Designing a nanobody against an ASCH domain-containing protein

The target is an ASCH domain-containing protein from Bifidobacterium.

Target sequence: MKTVSLITAKIDSKIWPLIRDGKKHYEVRTRSFHSADFIHYVDSIHGYSLGTFALGASYHLQQDTLNCGDTPRDFAFSLSAITREEFDSIFPPDVTTFFVVRILQQVTELNDIFAEEAEQ

Starting nanobody, numbered sequentially along the chain: DVQLVESGGGLVQAGGSLRLSCAASGFTFGDHIMYWGRQAPGKGREWVSGIGRSGRYTAYASSVKGRFTISRDNAKNTLYLQMNNLKPEDTALYYCVKATIIYTDDPDLIKIDFYWGQGTQVTVSS

Backbone model:
Amino acid sequence: MKTVSLITAKIDSKIWPLIRDGKKHYEVRTRSFHSADFIHYVDSIHGYSLGTFALGASYHLQQDTLNCGDTPRDFAFSLSAITREEFDSIFPPDVTTFFVVRILQQVTELNDIFAEEAEQ
Amino acid sequence: DVQLVESGGGLVQAGGSLRLSCAASGFTFGDHIMYWGRQAPGKGREWVSGIGRSGRYTAYASSVKGRFTISRDNAKNTLYLQMNNLKPEDTALYYCVKATIIYTDDPDLIKIDFYWGQGTQVTVSS
Repeated sequence: MKTVSLITAKIDSKIWPLIRDGKKHYEVRTRSFHSADFIHYVDSIHGYSLGTFALGASYHLQQDTLNCGDTPRDFAFSLSAITREEFDSIFPPDVTTFFVVRILQQVTELNDIFAEEAEQ
Repeated sequence: DVQLVESGGGLVQAGGSLRLSCAASGFTFGDHIMYWGRQAPGKGREWVSGIGRSGRYTAYASSVKGRFTISRDNAKNTLYLQMNNLKPEDTALYYCVKATIIYTDDPDLIKIDFYWGQGTQVTVSS
């Protein structure tokens, strides 16, 4: 018997292609990923299912301002693969603590679950 | 008790066809997404195909797409896998798999429990 865990995340239509095309390798957010095995992306405006990916290593960036010139926010930004404008619009300036997780390969075996959930 | 009983396996020559069945009991079959998985000798378990609750949405591993067809009959509590143009690399123990969604206190976080049957052997000879 095997149990897996999955986080659902909304994503902007301008950012989703970076995930889809393998150009964005980390997900960044302000809440824990709870050691989830997978992330499922939905369109931020309409909620349509976009895709599901396996997750790798997760990191909590909160106390380490120790690198010369680096803060948790600057480090999270550097991993995010999005523009500074996009990052700042997602995360208000007073947010200084982040969770990041490595995005691995896309999986398709869970797609059926999300096709059915839209009908609730 | 949940039971998944696979049948229809056997020995078949390459290029041949088999139809697998999975009789389900102990749960409301039509409320669950179902899968076929397989395990070849000396290898890990591999996802083969999945089907949504109504049977409308289906998905396939690239290695079987176009050759295998998953279906379900919710009135008979039965899951099927039609396997055509079988190849020696399809030789494996084939499992019926039930997926159950478990909601948590975090609205963004779900858990998915996979219950595997005992399997039915498919052997494809050259």

All structures and effects here come from comparing computed models, and none has been measured.

1. Predicted affinity for binder edit I110->L is reduced. In CDR3, isoleucine pairs its backbone with that of target L6 and also rests its side chain against that residue. Leucine keeps the hydrogen bond but loses the packing, which suggests that the shape of the side chain matters as well as its hydrophobicity. The starting design remains the running best.

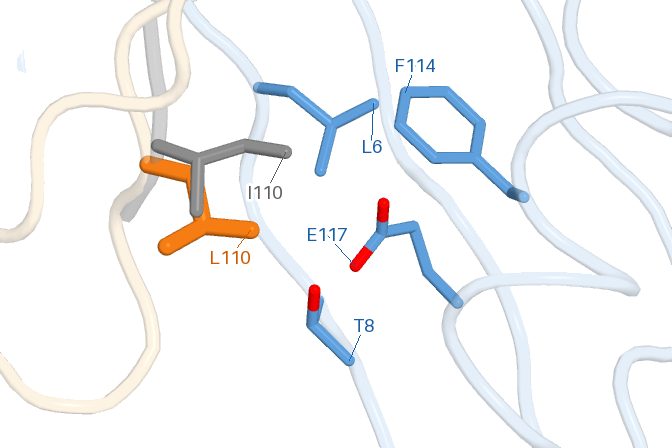
Binder edit I110->L, with the old side chain in gray, the new one in orange, and target L6, T8, F114 and E117 in blue. Dashes in these pictures mark polar contacts in a single prediction; the text counts only contacts that most of the models share.

2. The G52->T mutant looks like a wash in the prediction. This CDR2 glycine only grazes target E116, whereas threonine lies against both D112 and E116. Binder I33 loses its own contact with target E116, so the gains and losses may cancel. The edit is not kept.

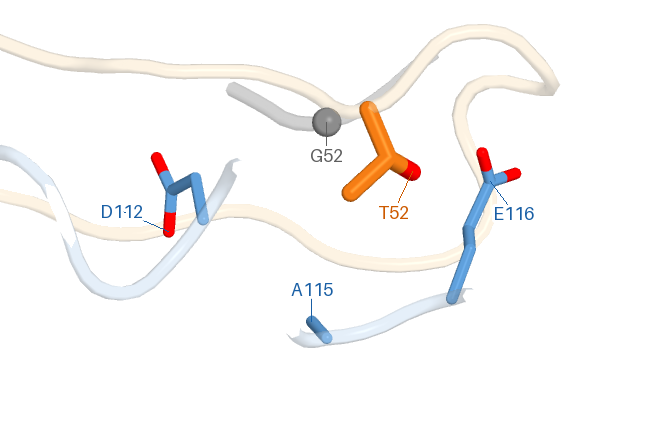
Binder edit G52->T beside target D112, A115 and E116.

3. Y35->R is predicted to give a better binder. The CDR1 tyrosine hydrogen-bonds to the backbone of target E109, and arginine preserves that bond while adding a salt bridge to target D112. Binder framework residue W47 now engages D112 too. Pairing a positive charge with this acidic helix residue is the likely benefit, and the mutant becomes the running best.

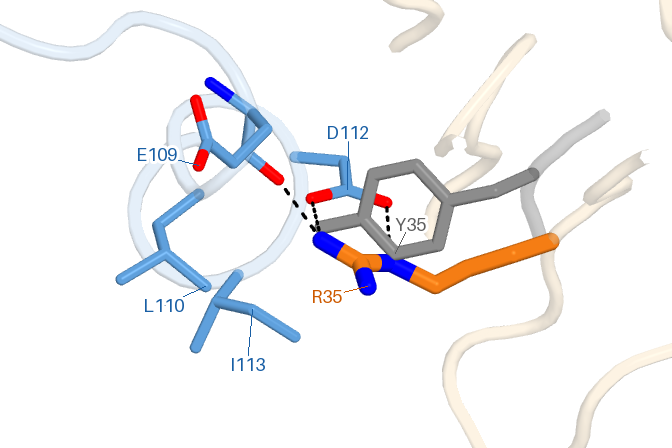
Binder edit Y35->R with target E109, L110, D112 and I113.

4. With D113->H in the binder, the computed verdict is that binding holds steady. The CDR3 aspartate touches target M1 and hydrogen-bonds to T3, while histidine leans on target K2 instead. This appears to be an even trade at the target's N-terminus, and the aspartate stays.

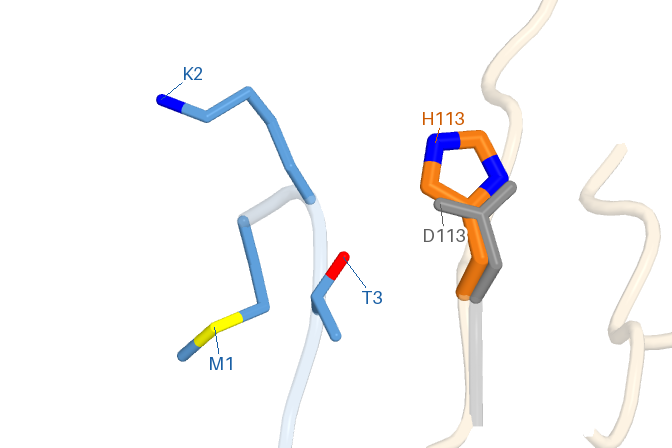
Binder edit D113->H near target M1, K2 and T3.

5. Swap in A59->L and the nanobody is expected to bind much like the running best. The CDR2 alanine already meets target D112, and leucine extends the contact to N111. Extra hydrocarbon against these polar residues may be worth little, and binder I112 also loses touch with target L6. Alanine is retained.

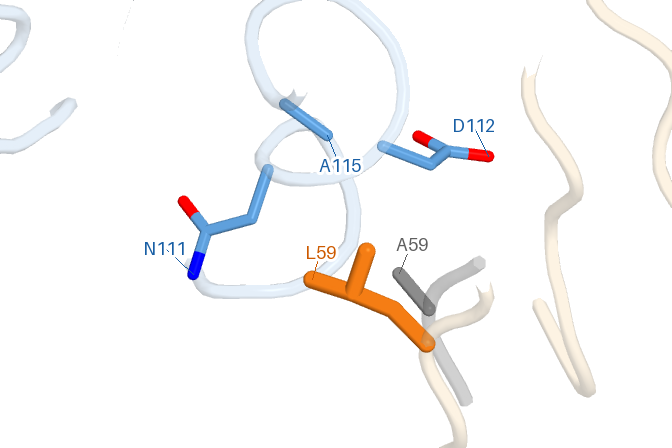
Binder edit A59->L alongside target N111, D112 and A115.

6. Modelled affinity for I33->N is improved. Isoleucine in CDR1 makes a nonpolar contact with target I113, whereas asparagine hydrogen-bonds to the backbone of target D112, I113 and A115. Backbone groups at the end of a helix often lack partners, so a small amide plausibly suits this spot. The gain comes despite the loss of a salt bridge from binder R53 to target E116. The running best now carries I33->N/Y35->R.

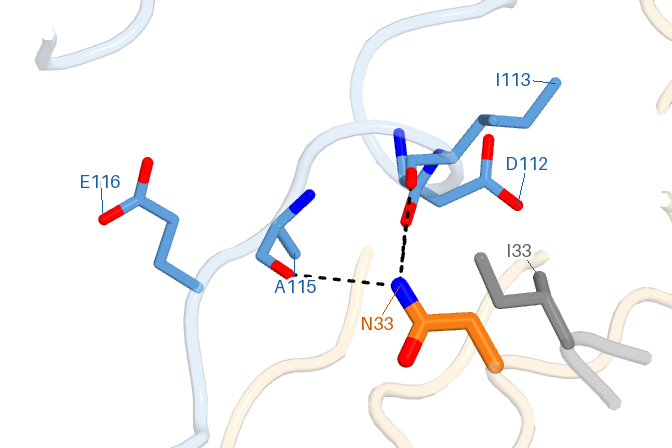
Binder edit I33->N with target D112, I113, A115 and E116.

7. The D108->E mutant looks neither better nor worse in the model. Either acid at this CDR3 position pairs its backbone with target T8 and forms salt bridges with target R29 and R31. The flexible arginines presumably accommodate the extra length. The edit is not carried forward.

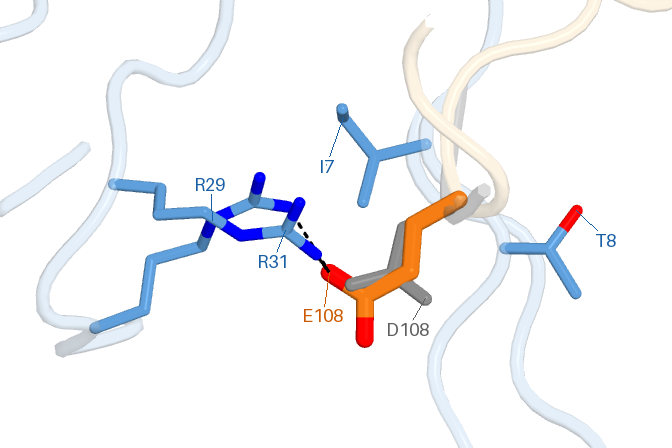
Binder edit D108->E beside target I7, T8, R29 and R31.

8. R35->N is predicted to give a far worse binder. Asparagine still touches target D112, but the salt bridge is gone, along with the hydrogen bond to the target's E109 backbone and the contact with its I113. A short, neutral side chain seems to supply neither the reach shared by tyrosine and arginine nor the charge of arginine. Binder R35 stays.

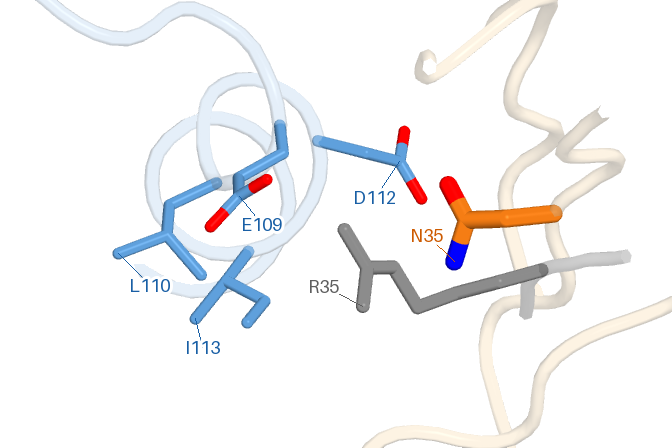
Binder edit R35->N near target E109, L110, D112 and I113.

9. For N33->Y in the binder, the modelled verdict is that binding worsens. Tyrosine rests on target I113, much as the original isoleucine does, and gives up the backbone hydrogen bonds of asparagine. Binder R35 and A99 also lose contact with target I113, perhaps because the ring crowds the site. The running best is unchanged.

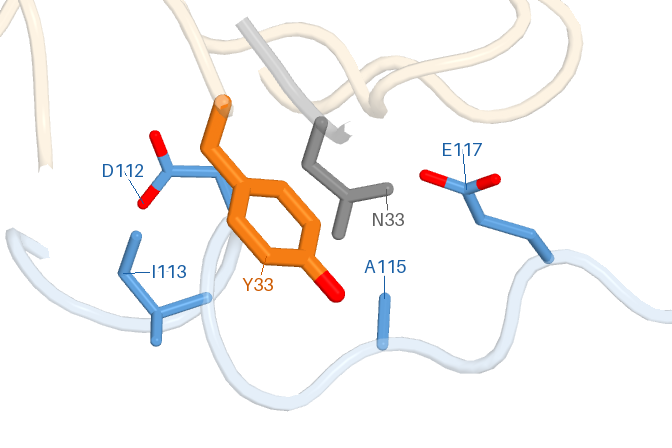
Binder edit N33->Y with target D112, I113, A115 and E117.

10. Swap in F114->V and the predicted binding ends up much weaker. This CDR3 phenylalanine lies against target V4 and I113, bridging a strand and the helix. Valine keeps only the backbone pairing with target K2, and binder N33 loses its bonds to target I113 and A115. The ring probably fills a hydrophobic space that valine cannot span, and the edit is dropped.

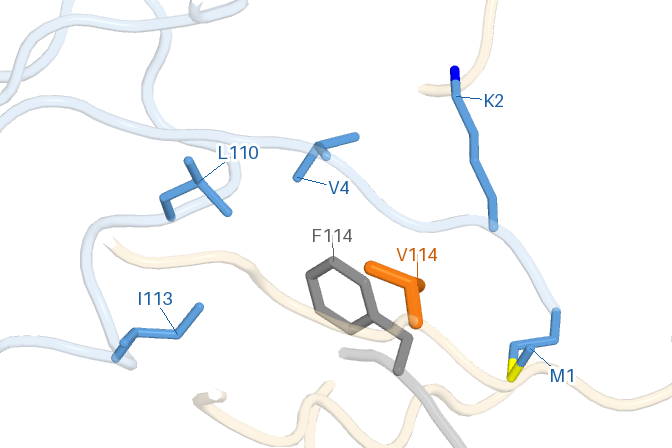
Binder edit F114->V among target M1, K2, V4, L110 and I113.

11. Computed affinity for F114->M is lower. Methionine is longer than valine and also hydrophobic, yet it too misses target V4 and I113 while keeping the backbone bond to K2. The same bonds from binder N33 disappear, and binder I112 comes away from target V4. Hydrophobicity alone appears insufficient, and phenylalanine stays.

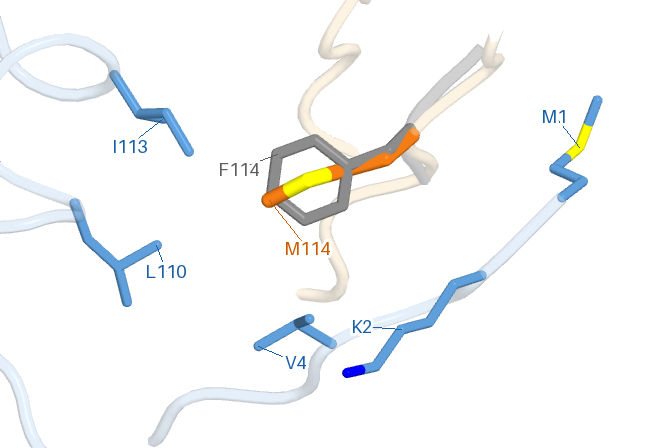
Binder edit F114->M with target K2, V4, L110 and I113.

12. The F114->S mutant looks like a step backward in the prediction. Serine holds the backbone bond to target K2 but loses the ring's packing, and binder N33 no longer bonds to the target backbone. Every replacement tried thus points to a need for the bulk and shape of phenylalanine, which is retained. The contacts do not explain why the smaller serine costs less than valine.

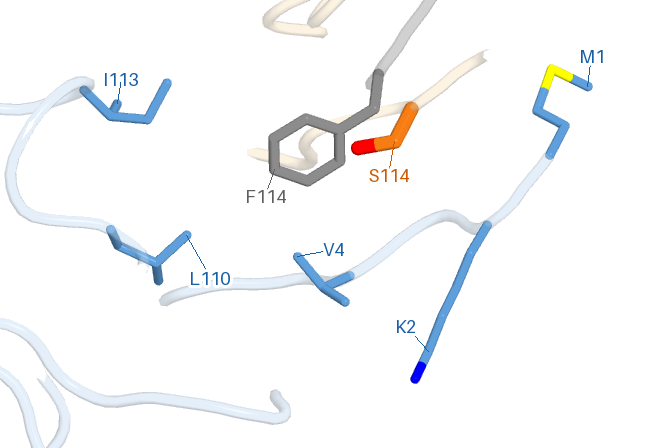
Binder edit F114->S near target K2, V4, L110 and I113.

13. G50->N is expected to give a poorer binder. The CDR2 glycine hardly reaches target D112, while asparagine hydrogen-bonds to it and to the backbone of target E109. However, binder N33 loses its bonds to target I113 and A115, and binder R35 loses its packing against target D112. The new side chain may disturb neighbours that contribute more than it does, and it is not kept.

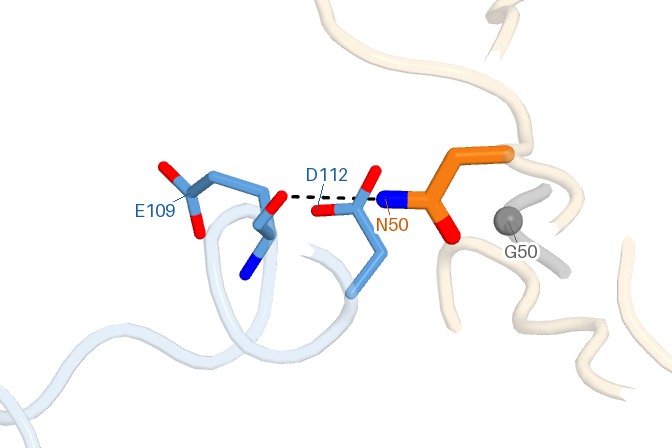
Binder edit G50->N beside target E109 and D112.

14. The predicted verdict on N33->G in the binder is weaker binding. Glycine makes a hydrogen bond from its backbone to target E116, but has no side chain to reach the backbone of D112, I113 and A115. Binder R35 also loses its packing on the helix. As with isoleucine and tyrosine, the missing amide is the likely shortcoming, so asparagine stays.

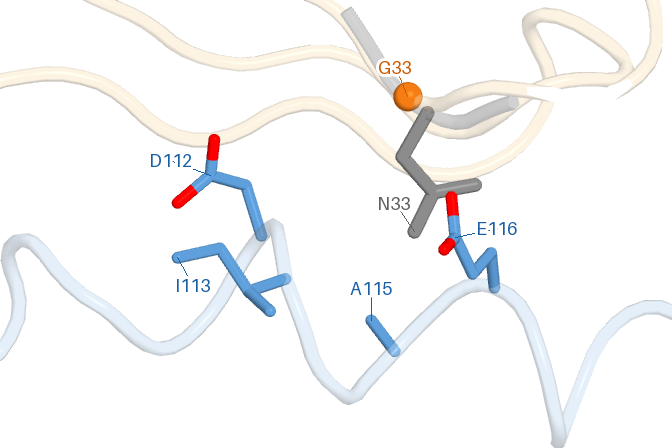
Binder edit N33->G with target D112, I113, A115 and E116.

15. Swap in L109->W and the nanobody ends up a weaker binder in the model. The CDR3 leucine sits against target I7 and H34, and tryptophan keeps those contacts while adding S5. Elsewhere, binder N33 loses its bond to target A115, and binder R35 loses its packing on target D112 and I113. The bulky ring may shift how the whole binder sits. Leucine is retained.

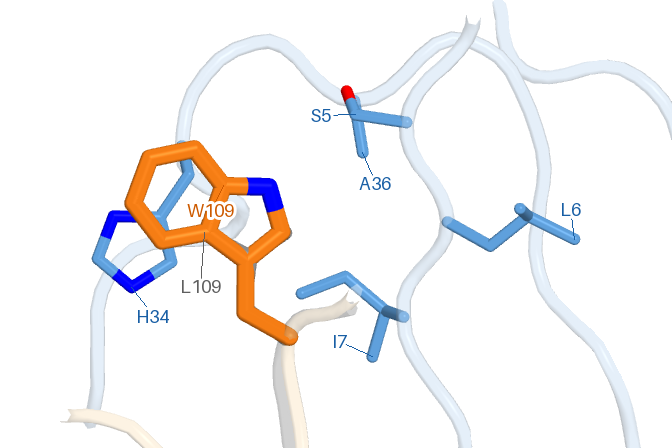
Binder edit L109->W among target S5, L6, I7, H34 and A36.

16. Predicted affinity for S54->R is improved. The CDR2 serine hydrogen-bonds only to target E117. Arginine keeps the bond made by the binder backbone, stretches along target E117, A118 and E119, and hydrogen-bonds to the backbone of A118 and E119. A long, positive hydrogen-bond donor plausibly suits this acidic tail, although it forms no salt bridge in the model. The edit is carried forward.

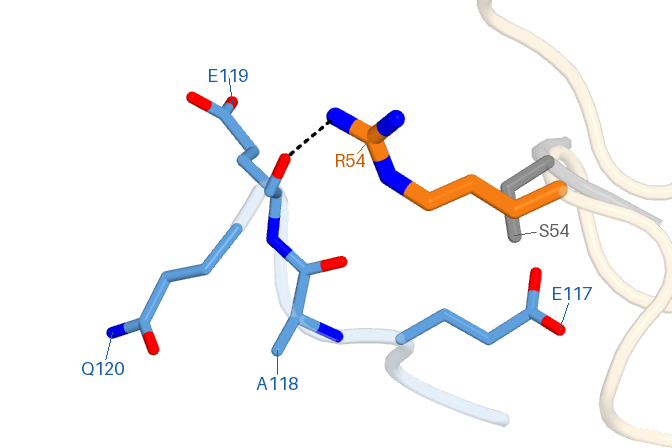
Binder edit S54->R alongside target E117, A118, E119 and Q120.

The best design overall is I33->N/Y35->R/S54->R, which is predicted to bind far better than the starting nanobody.

Final sequence: DVQLVESGGGLVQAGGSLRLSCAASGFTFGDHNMRWGRQAPGKGREWVSGIGRRGRYTAYASSVKGRFTISRDNAKNTLYLQMNNLKPEDTALYYCVKATIIYTDDPDLIKIDFYWGQGTQVTVSS

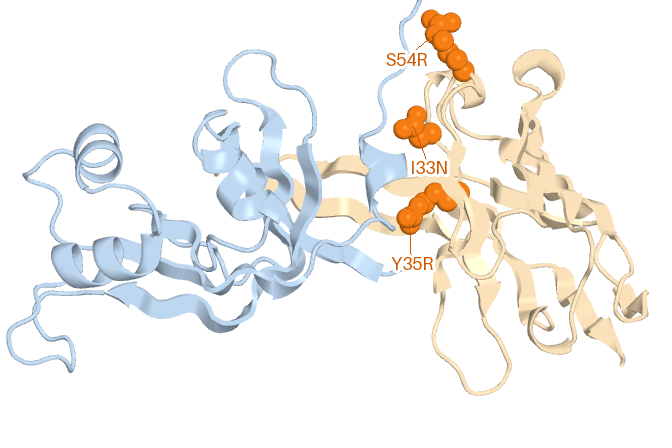
The whole final complex, with the target in pale blue, the binder in pale orange, and the side chains that differ from the start as orange spheres.

The predictions favor a binder that holds both ends of the target sequence. At the N-terminal strand, binder D108, I110, I112 and F114 pair their backbones with target T8, L6, V4 and K2, respectively. Among the side chains tried along this stretch of CDR3, the models prefer leucine at 109, isoleucine at 110 and especially phenylalanine at 114. Either acid serves at binder position 108, facing target R29 and R31, and binder position 113 tolerates histidine.

At the target's C-terminal helix and acidic tail, the predictions favor well-placed polar side chains. These are a small amide at binder position 33 for the backbone at the helix end, arginine at 35 for target E109 and D112, and arginine at 54 to lie along the tail.

The models disfavor removing the ring of binder F114, trading R35 for a short neutral residue, replacing the N33 amide, or adding bulk at binder positions 50 and 109. Larger side chains at 52 and 59 add contacts without a predicted gain. New contacts appear most useful when they match the target's local chemistry and leave the key interactions of binder N33, R35 and F114 in place.